# Side-chain swaps in a nanobody against a rubrerythrin subfamily protein

Target, a rubrerythrin subfamily protein from Gammaproteobacteria: MSNQQLGDFLAHSVELESEARERYLELAQAMIAHHNTDVAGFFNRMAEESRLHLEEVAEIAQDIELPGLKAWEFGWPEEESPEAVSYEAVHYRMSLRQAMLLALENERAAEKFYRSFADASSDGETRHLAAQFSAEEASHAAQLEKMLGKLPPDREHHLEEDDQPHMPE

Starting nanobody, numbered sequentially along the chain: QVQLQESGGGLVQAGGSLRLSCAASGTKRIIRLMGWYRQAPGKQREWVAGISRGGVAVYADFVKGRFTISRDNAKNTVFLQMNSLKPEDTAVYYCNRPFDELKSGSSPWGKGTQVTVSS

Backbone model:
């Protein structure tokens, strides 16, 4: 069994999930600082999801030496990079809907990344693991879509920069 | 120290069903990622299905639609429901944690459970 493809996959998985976790924690802290507690809570839950996935990767990687990857060595799809979650979509008064849409884009990017890795892998065990991770991200995206379908729309006169969280009754 | 025990195999006619179980013992922690594998006589062991801690399932192309993997975390047990069985499904079925065989110190495979599908 080839350890190189597995090691490459695990290293990319660590970087993807670590960057996602760090970004969600930063967003949560920014929302707390501005009293947007519902959105902060959402981002904290997303960060915890990434932490749990990192824990799973660490269990798999036990006794496996991971290659050191630099940012320019990553095979990120352009629109699926964690850095594609741009700060232009983030503002301290963002609604819960806006936060879920941002997370959904990130979950879909992760799903596509893992699927592309699975499709490109010649190692059967690495392919199966990448497909499993892709399916998990797809499940998270589906849950977000279901939650979004239950939220009321944002206010009709909403301003992109000044919107407050919408709290339906 | 984790021990995995497969059960639920048997002899069944083509078109029939079986439900395999994989019970984990020697730990109180929930096993995170689990897989089912099978090995027919004279063939290499092949992956059948996998399931995450949260219940997200992935299947090999050859069994999708006929088999369902599931889990009961309270019992630390993973199941494989096999429907519409065919003679080519005849094999010894194993459960295991993915990539355990790459880890130093032990063979992770149990005795498995025999599934025999008669025509």
């Amino acid at each position: 069994m080839s350890n190189q493809q597995l090691g490459d996959f695990l290293a990319h998985s660590v970087e993807l999930e670590s960057e996602a976790r760090e970004r969600y924690l930063e967003l949560a802290q920014a929302m707390i600082a501005h009293h947007n507690t519902d959105v902060a809570g959402f981002f904290n839950r997303m960060a915890e999801e990434s932490r749990l996935h990192l824990e799973e990767v660490a269990e798999i990687a036990q006794d496996i030496e991971l290659p050191g990857l630099k940012a320019w060595e990553f095979g990120w799809p352009e629109e699926e990079s964690p850095e594609a979650v741009s700060y232009e979509a983030v503002h301290y008064r963002m609604s819960l809907r806006q936060a879920m849409l941002l997370a959904l884009e990130n979950e879909r990017a992760a799903e596509k990344f893992y699927r592309s890795f699975a499709d490109a892998s010649s190692d059967g065990e690495t392919r199966h693991l990448a497909a499993q991770f892709s399916a998990e991200e797809a499940s998270h995206a589906a849950q977000l879509e279901k939650m979004l379908g239950k939220l009321p729309p944002d206010r009709e006169h909403h301003l992109e920069e000044d919107d407050q969280p919408h709290m339906p009754e | 120290q984790v021990q995995l025990q497969e059960s639920g195999g048997g002899l069944v006619q083509a078109g029939g069903s079986l439900r395999l179980s994989c019970a984990a013992s020697g730990t109180k922690r929930i096993i995170r990622l689990m897989g089912w594998y099978r090995q027919a006589p004279g063939k290499q062991r092949e992956w059948v299905a996998g399931i995450s801690r949260g219940g997200v399932a992935v299947y090999a192309d050859f069994v999708k639609g006929r088999f369902t993997i599931s889990r009961d975390n309270a019992k630390n047990t993973v199941f494989l429901q096999m429907n519409s069985l065919k003679p080519e499904d005849t094999a010894v079925y194993y459960c295991n944690r993915p990539f355990d065989e790459l880890k130093s110190g032990s063979s992770p495979w149990g005795k498995g459970t025999q599934v025999t599908v008669s025509s």

All structures and changes in binding were predicted by computation, and none was confirmed by measurement.

1. The I51G+V58Y+K103R variant's affinity was estimated to be lower than that of the starting design, which remained the running best. In CDR2, I51 had grazed target Q132 and V58 had rested on target A131 and Q132, while K103 in CDR3 had hydrogen-bonded to the backbone of target E59. The variant could not be placed reliably on the target. The larger tyrosine or arginine may have fitted poorly, or glycine may have loosened CDR2.

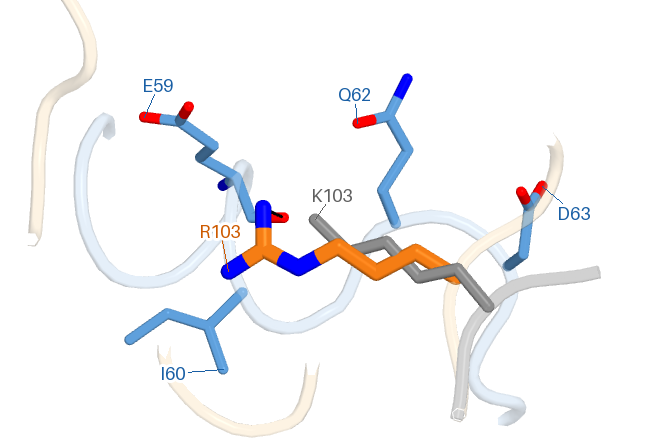
K103R near target E59, I60, Q62 and D63, with the old side chain gray, the new one orange and target residues blue. The close-ups each come from a single predicted structure, whose polar contacts are dashed; only those that persist from model to model count as bonds in the text.

2. Benchmarked against the running best, S104K+G105N ranked higher for predicted binding, and both swaps were carried forward. Binder S104 had only brushed target D63, whereas K104 formed a backbone-to-backbone hydrogen bond with it. Position 105 made no lasting contact before or after. Lysine plausibly suited this acidic target loop, although the new bond did not use its side chain and neither swap was tested alone.

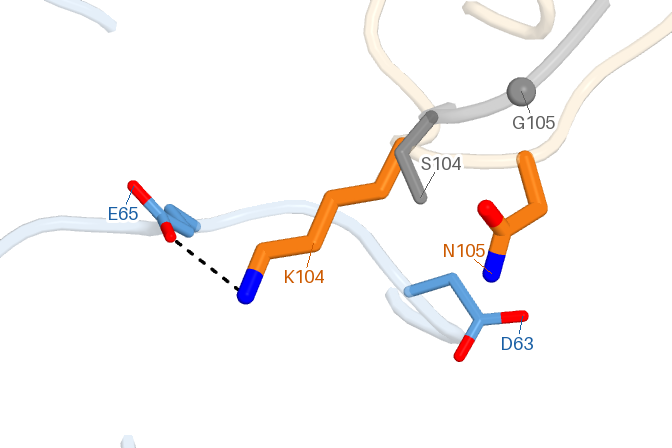
S104K+G105N with target D63 and E65.

3. Against the target, the K103Y form was predicted to perform far worse than the running best. Binder K103 had hydrogen-bonded to the backbone of target E59, I60 and Q62 and lain against target I64. Lysine's flexible, positive tip suits the exposed carbonyls at the end of a helix. Tyrosine probably could not reproduce that arrangement, though no dependable model of its complex emerged.

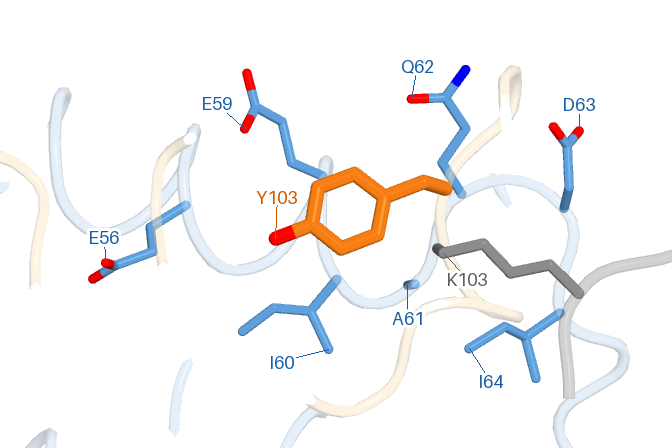
K103Y laid onto the earlier design's pose, with target E56 and E59 through I64.

4. The L102F+K103V+K104H variant was expected to bind far less avidly than the running best. Binder L102 and K103 had both leaned on target I64, and K103 and K104 had supplied hydrogen bonds to the target backbone. The new binding geometry was uncertain. Valine's side chain cannot donate a hydrogen bond, making the loss of K103 a plausible cause, but the other swaps may have contributed.

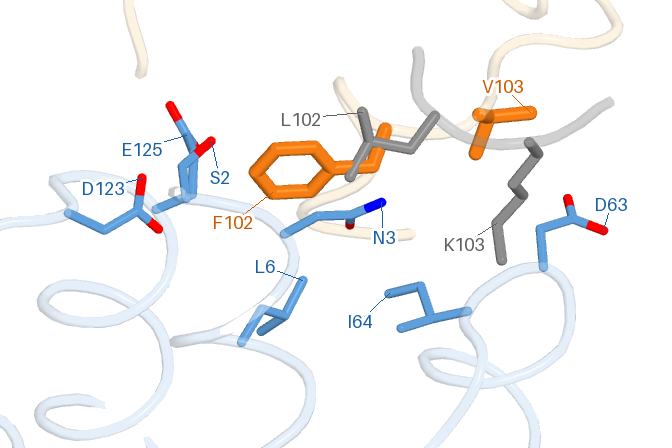
L102F+K103V with target residues including N3, L6, D63, I64 and E125.

5. Adding R53Y+V56N+K104E to the binder was predicted to make binding much weaker, and left no trustworthy pose. Binder R53 had made no stable contact, but V56 had sat against target A135 and E136 and formed a backbone hydrogen bond to target Q132. Polar asparagine may have suited that spot less well. Glutamate at 104 also reversed the charge beside target D63, possibly adding repulsion.

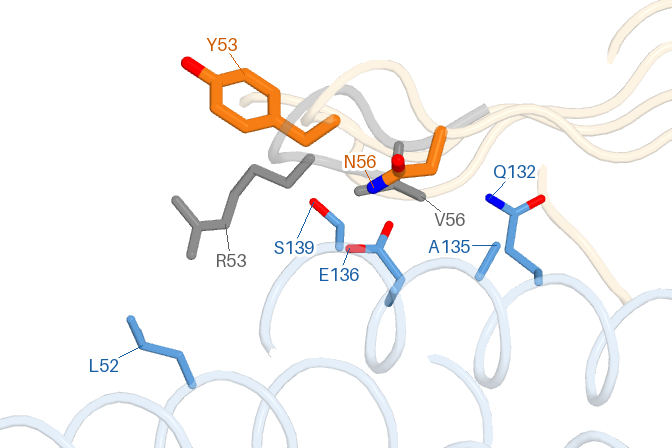
R53Y+V56N with target L52, Q132, A135, E136 and S139.

6. The L102V variant's affinity was estimated to be lower than that of the running best. Binder L102 had made a nonpolar contact with target I64. Valine is also hydrophobic, but it is shorter and branches closer to the backbone, so it may have lacked the reach. The modelled complex was too uncertain to confirm this.

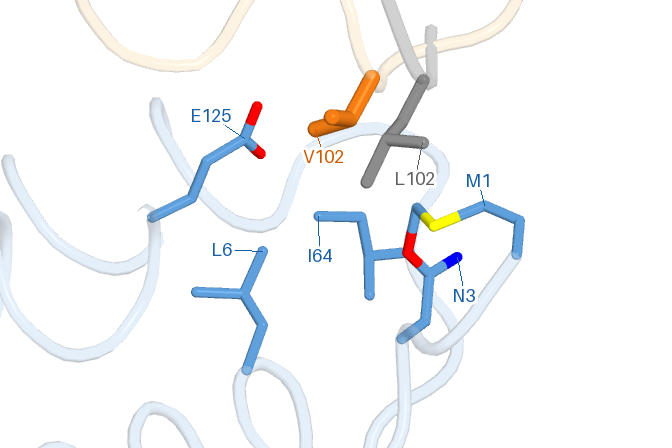
L102V with target M1, N3, L6, I64 and E125.

7. Compared with the running best, E101R+K104S ranked far lower for predicted binding and gave no reliable pose. Binder E101 had no persistent contact, while K104 had held the backbone of target D63. Restoring serine may have undone the earlier gain, or arginine may have disturbed CDR3. The known contacts did not explain the size of the drop.

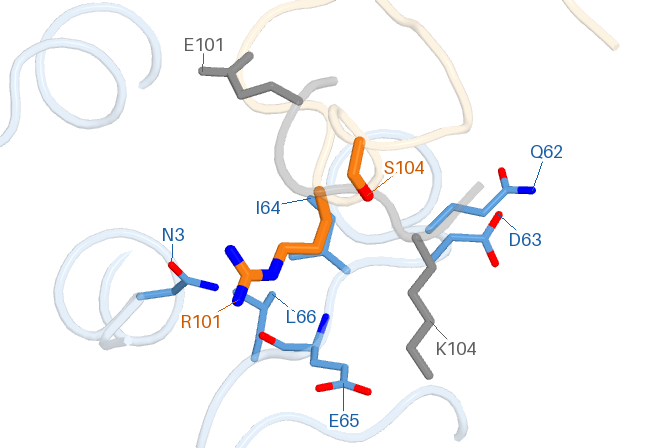
E101R+K104S laid onto the earlier design's pose, with target N3 and Q62 through L66.

8. The R32Y+S52Q+V56A form performed far worse than the running best in the predictions. R32 in CDR1 had formed salt bridges with target E55 and E59, which neutral tyrosine cannot make. In CDR2, S52 had touched target E136, and V56 had covered target A135 and E136. Lost charge pairing and reduced packing were both plausible, but the swaps came together and the variant's placement was unresolved.

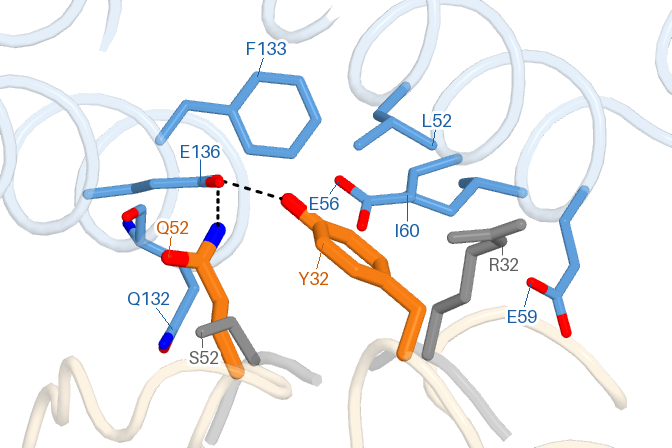
R32Y+S52Q with target residues including E56, E59, Q132 and E136.

9. The S52Y variant was predicted to bind far less avidly than the running best. The binder's small serine had fitted directly against target E136, on a helix. No convincing complex was obtained with tyrosine, perhaps because there was too little room for an aromatic ring between CDR2 and that helix.

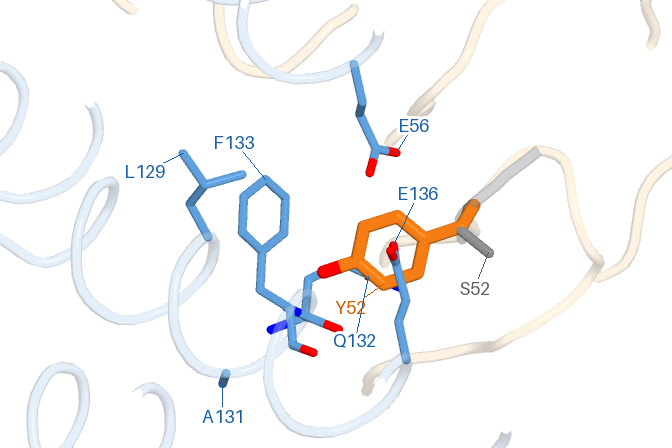
S52Y laid onto the earlier design's pose, with target residues including Q132, F133 and E136.

10. Introducing R53L+V56H was expected to weaken binding greatly, and the variant had no well-defined position on the target. Binder R53 had lacked a regular partner, whereas V56 had engaged target Q132, A135 and E136. Suspicion therefore fell on the bulkier, more polar histidine, although position 56 was never changed alone.

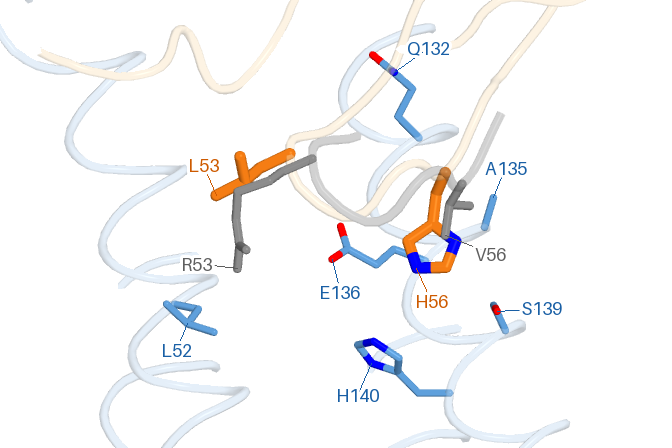
R53L+V56H with target residues including L52, Q132, A135 and E136.

11. The affinity of L33K+F99V was estimated to be far below that of the running best. L33 in CDR1 had contacted target E56, I60 and Q132, and F99 in CDR3 had nestled among target L6, I60, E125 and L129. With no credible new pose, the explanation remained an inference: lysine brought a charge to a partly nonpolar surface, while valine left much of the ring's space empty.

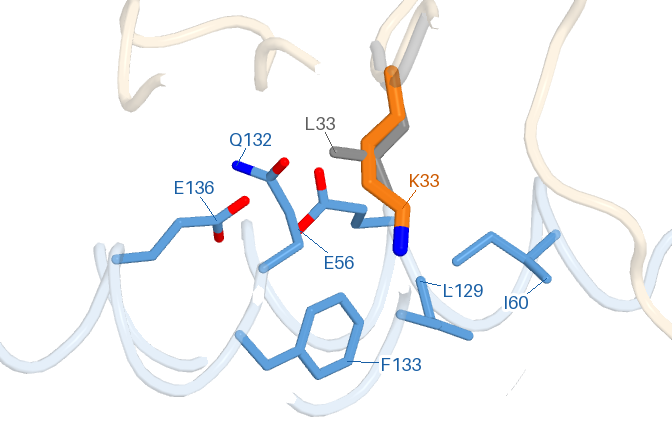
L33K laid onto the earlier design's pose, with target residues including E56, I60, L129 and Q132.

12. Benchmarked against the running best, F99H ranked lower for predicted binding. Histidine hydrogen-bonded to the backbone of target E59 but gave up phenylalanine's contacts with target L6, I60, E125 and L129. Binder K103 lost its bond to that same backbone, and framework Y37 lost its hydrogen bond to target E125. Binder R32 traded a salt bridge with target E55 for one with E56, and binder E101 came near the like-charged target E125. The new polar contacts apparently did not repay the lost hydrophobic packing.

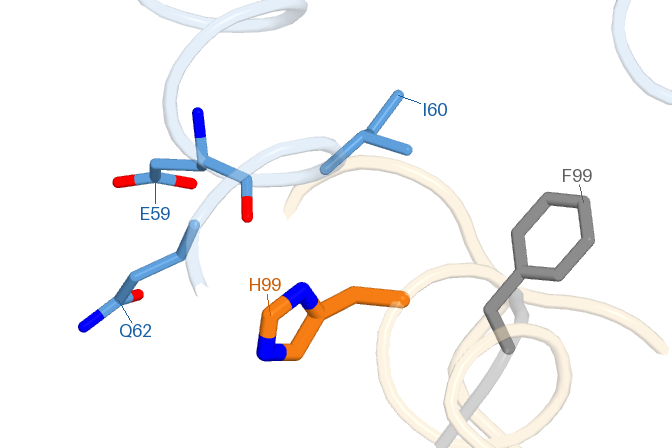
F99H with target E59, I60 and Q62, the old binder laid onto the new pose.

13. Against the target, the S52N+S106G+S107I form was predicted to perform better than the running best, and replaced it. Binder N52 kept serine's contact with target E136 and added a hydrogen bond, suggesting that a modestly longer polar side chain fitted where tyrosine had not. Positions 106 and 107 still had no lasting contact. Binder R32 gained a backbone hydrogen bond to target E59 and binder K103 settled against target Q62, while binder Y37 lost its bond to target E125. No swap could be credited alone.

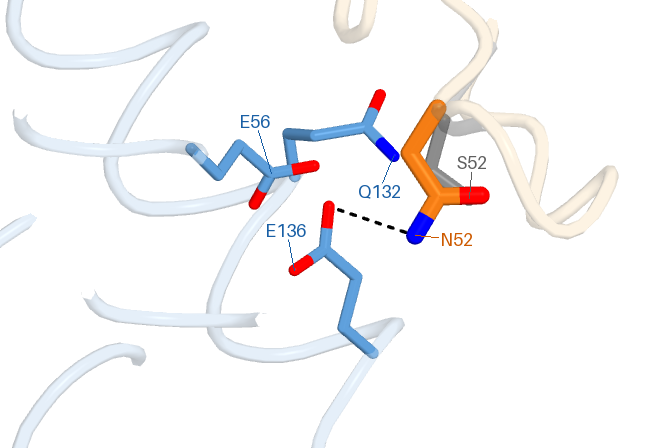
S52N with target E56, Q132 and E136.

14. The R53I variant was expected to bind more avidly than the running best, and the swap was kept. R53 in CDR2 had only skimmed target L52, and isoleucine made no consistent target contact. The gain belonged to this single swap, but the contacts did not explain it.

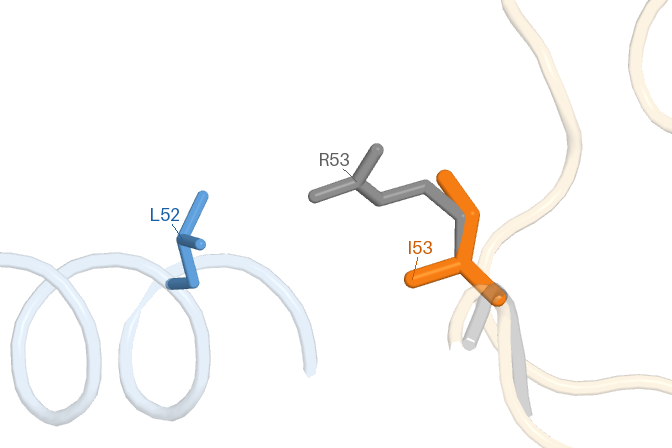
R53I with target L52.

15. Adding G54D+D100A was predicted to make binding tighter, and this variant became the running best. Neither position, in CDR2 and CDR3 respectively, engaged the target steadily before or after. However, binder Y37 regained its hydrogen bond to target E125, and binder F99 gained packing against target I60 and a backbone hydrogen bond to E125. Binder R32, V56 and R97 lost packing against target E56, S139 and E59, respectively. The benefit may have been indirect, through a shift in how the loops sat.

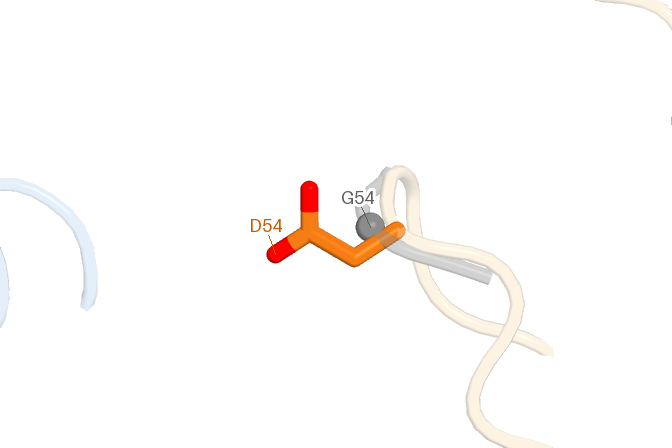
G54D, with no target residue close enough to be drawn.

16. The V58Q+R97F variant's affinity was estimated to be far lower than that of the running best. Binder V58 had rested against target Q132, and R97 in CDR3 had lightly touched target E59 and Q62. The resulting complex was uncertain. Glutamine may have spoiled a compact contact, and phenylalanine may have removed a useful positive charge near the acidic helix.

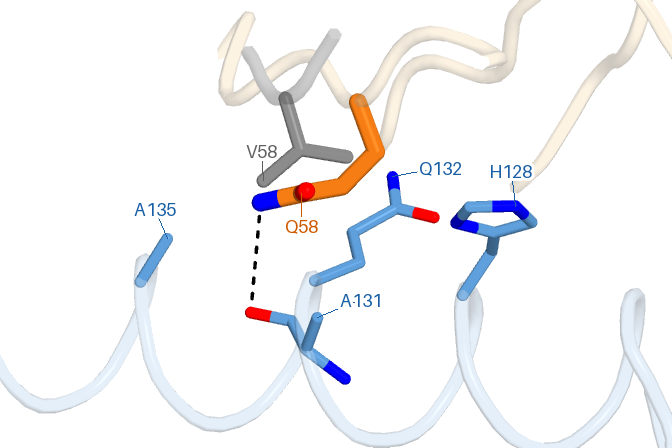
V58Q with target H128, A131, Q132 and A135.

17. Set against the running best, V58H ranked far lower for predicted binding and could not be positioned with confidence. This swap isolated the binder valine that had lain against target Q132. The result suggested a preference for a small nonpolar side chain, consistent with the earlier variants that carried tyrosine or glutamine here.

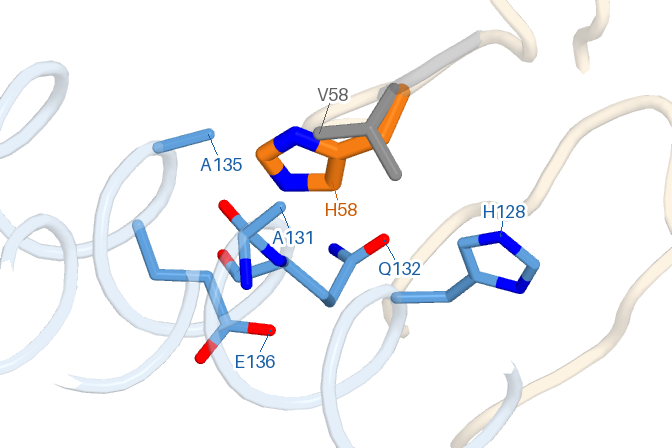
V58H laid onto the earlier design's pose, with target H128, A131, Q132, A135 and E136.

The overall best was variant 15, which carried S52N+R53I+G54D+D100A+S104K+G105N+S106G+S107I. Its predicted binding was far better than that of the starting design, and its interface was modelled with confidence.

Final sequence: QVQLQESGGGLVQAGGSLRLSCAASGTKRIIRLMGWYRQAPGKQREWVAGINIDGVAVYADFVKGRFTISRDNAKNTVFLQMNSLKPEDTAVYYCNRPFAELKKNGIPWGKGTQVTVSS

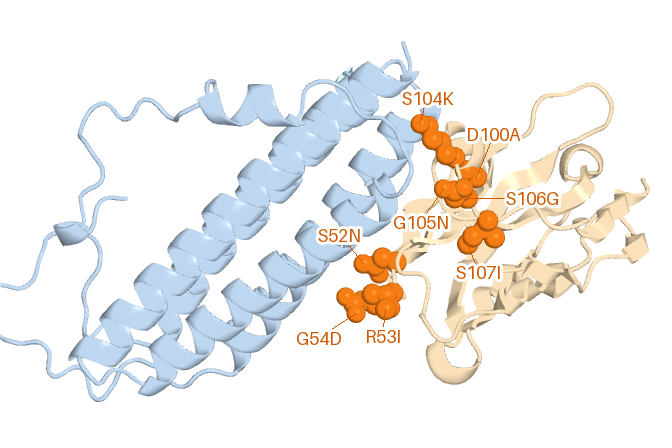
The whole final complex, with the target pale blue, the binder pale orange and side chains that differ from the start as orange spheres.

The predictions favored a hydrophobic center flanked by positive charges and hydrogen bonds. At the center, binder F99 lay against target L6, I60, E125, T126 and L129, and phenylalanine was preferred to histidine. Leucine was preferred to valine at binder 102, against target N3 and I64. Binder L33 covered target I60 and Q132, while framework Y37 and W47, neither of them varied, met target E125 and H128.

Along the target's acidic helix and the loop after it, the favored design used basic side chains. Binder R29 paired with target E59, R32 with target E55, and K104 with target E65, alongside its backbone bond to target D63. Lysine at binder 103, bonded to the backbone at the helix end, had the most direct support. Against the target helix bearing Q132 and E136, the predictions favored compact residues: asparagine at binder 52 and valines at 56 and 58.

The swaps to avoid, on these predictions, were aromatic rings at binder 52, 58 or 103, a polar ring at 99 and a shorter side chain at 102. Replacing binder R32, L33, V56 or R97 was also unfavorable, though only tested in combination. Every predicted gain kept the main contacts' side chains at 32, 33, 56, 58, 99, 102 and 103, and came with changes at the margins of the interface.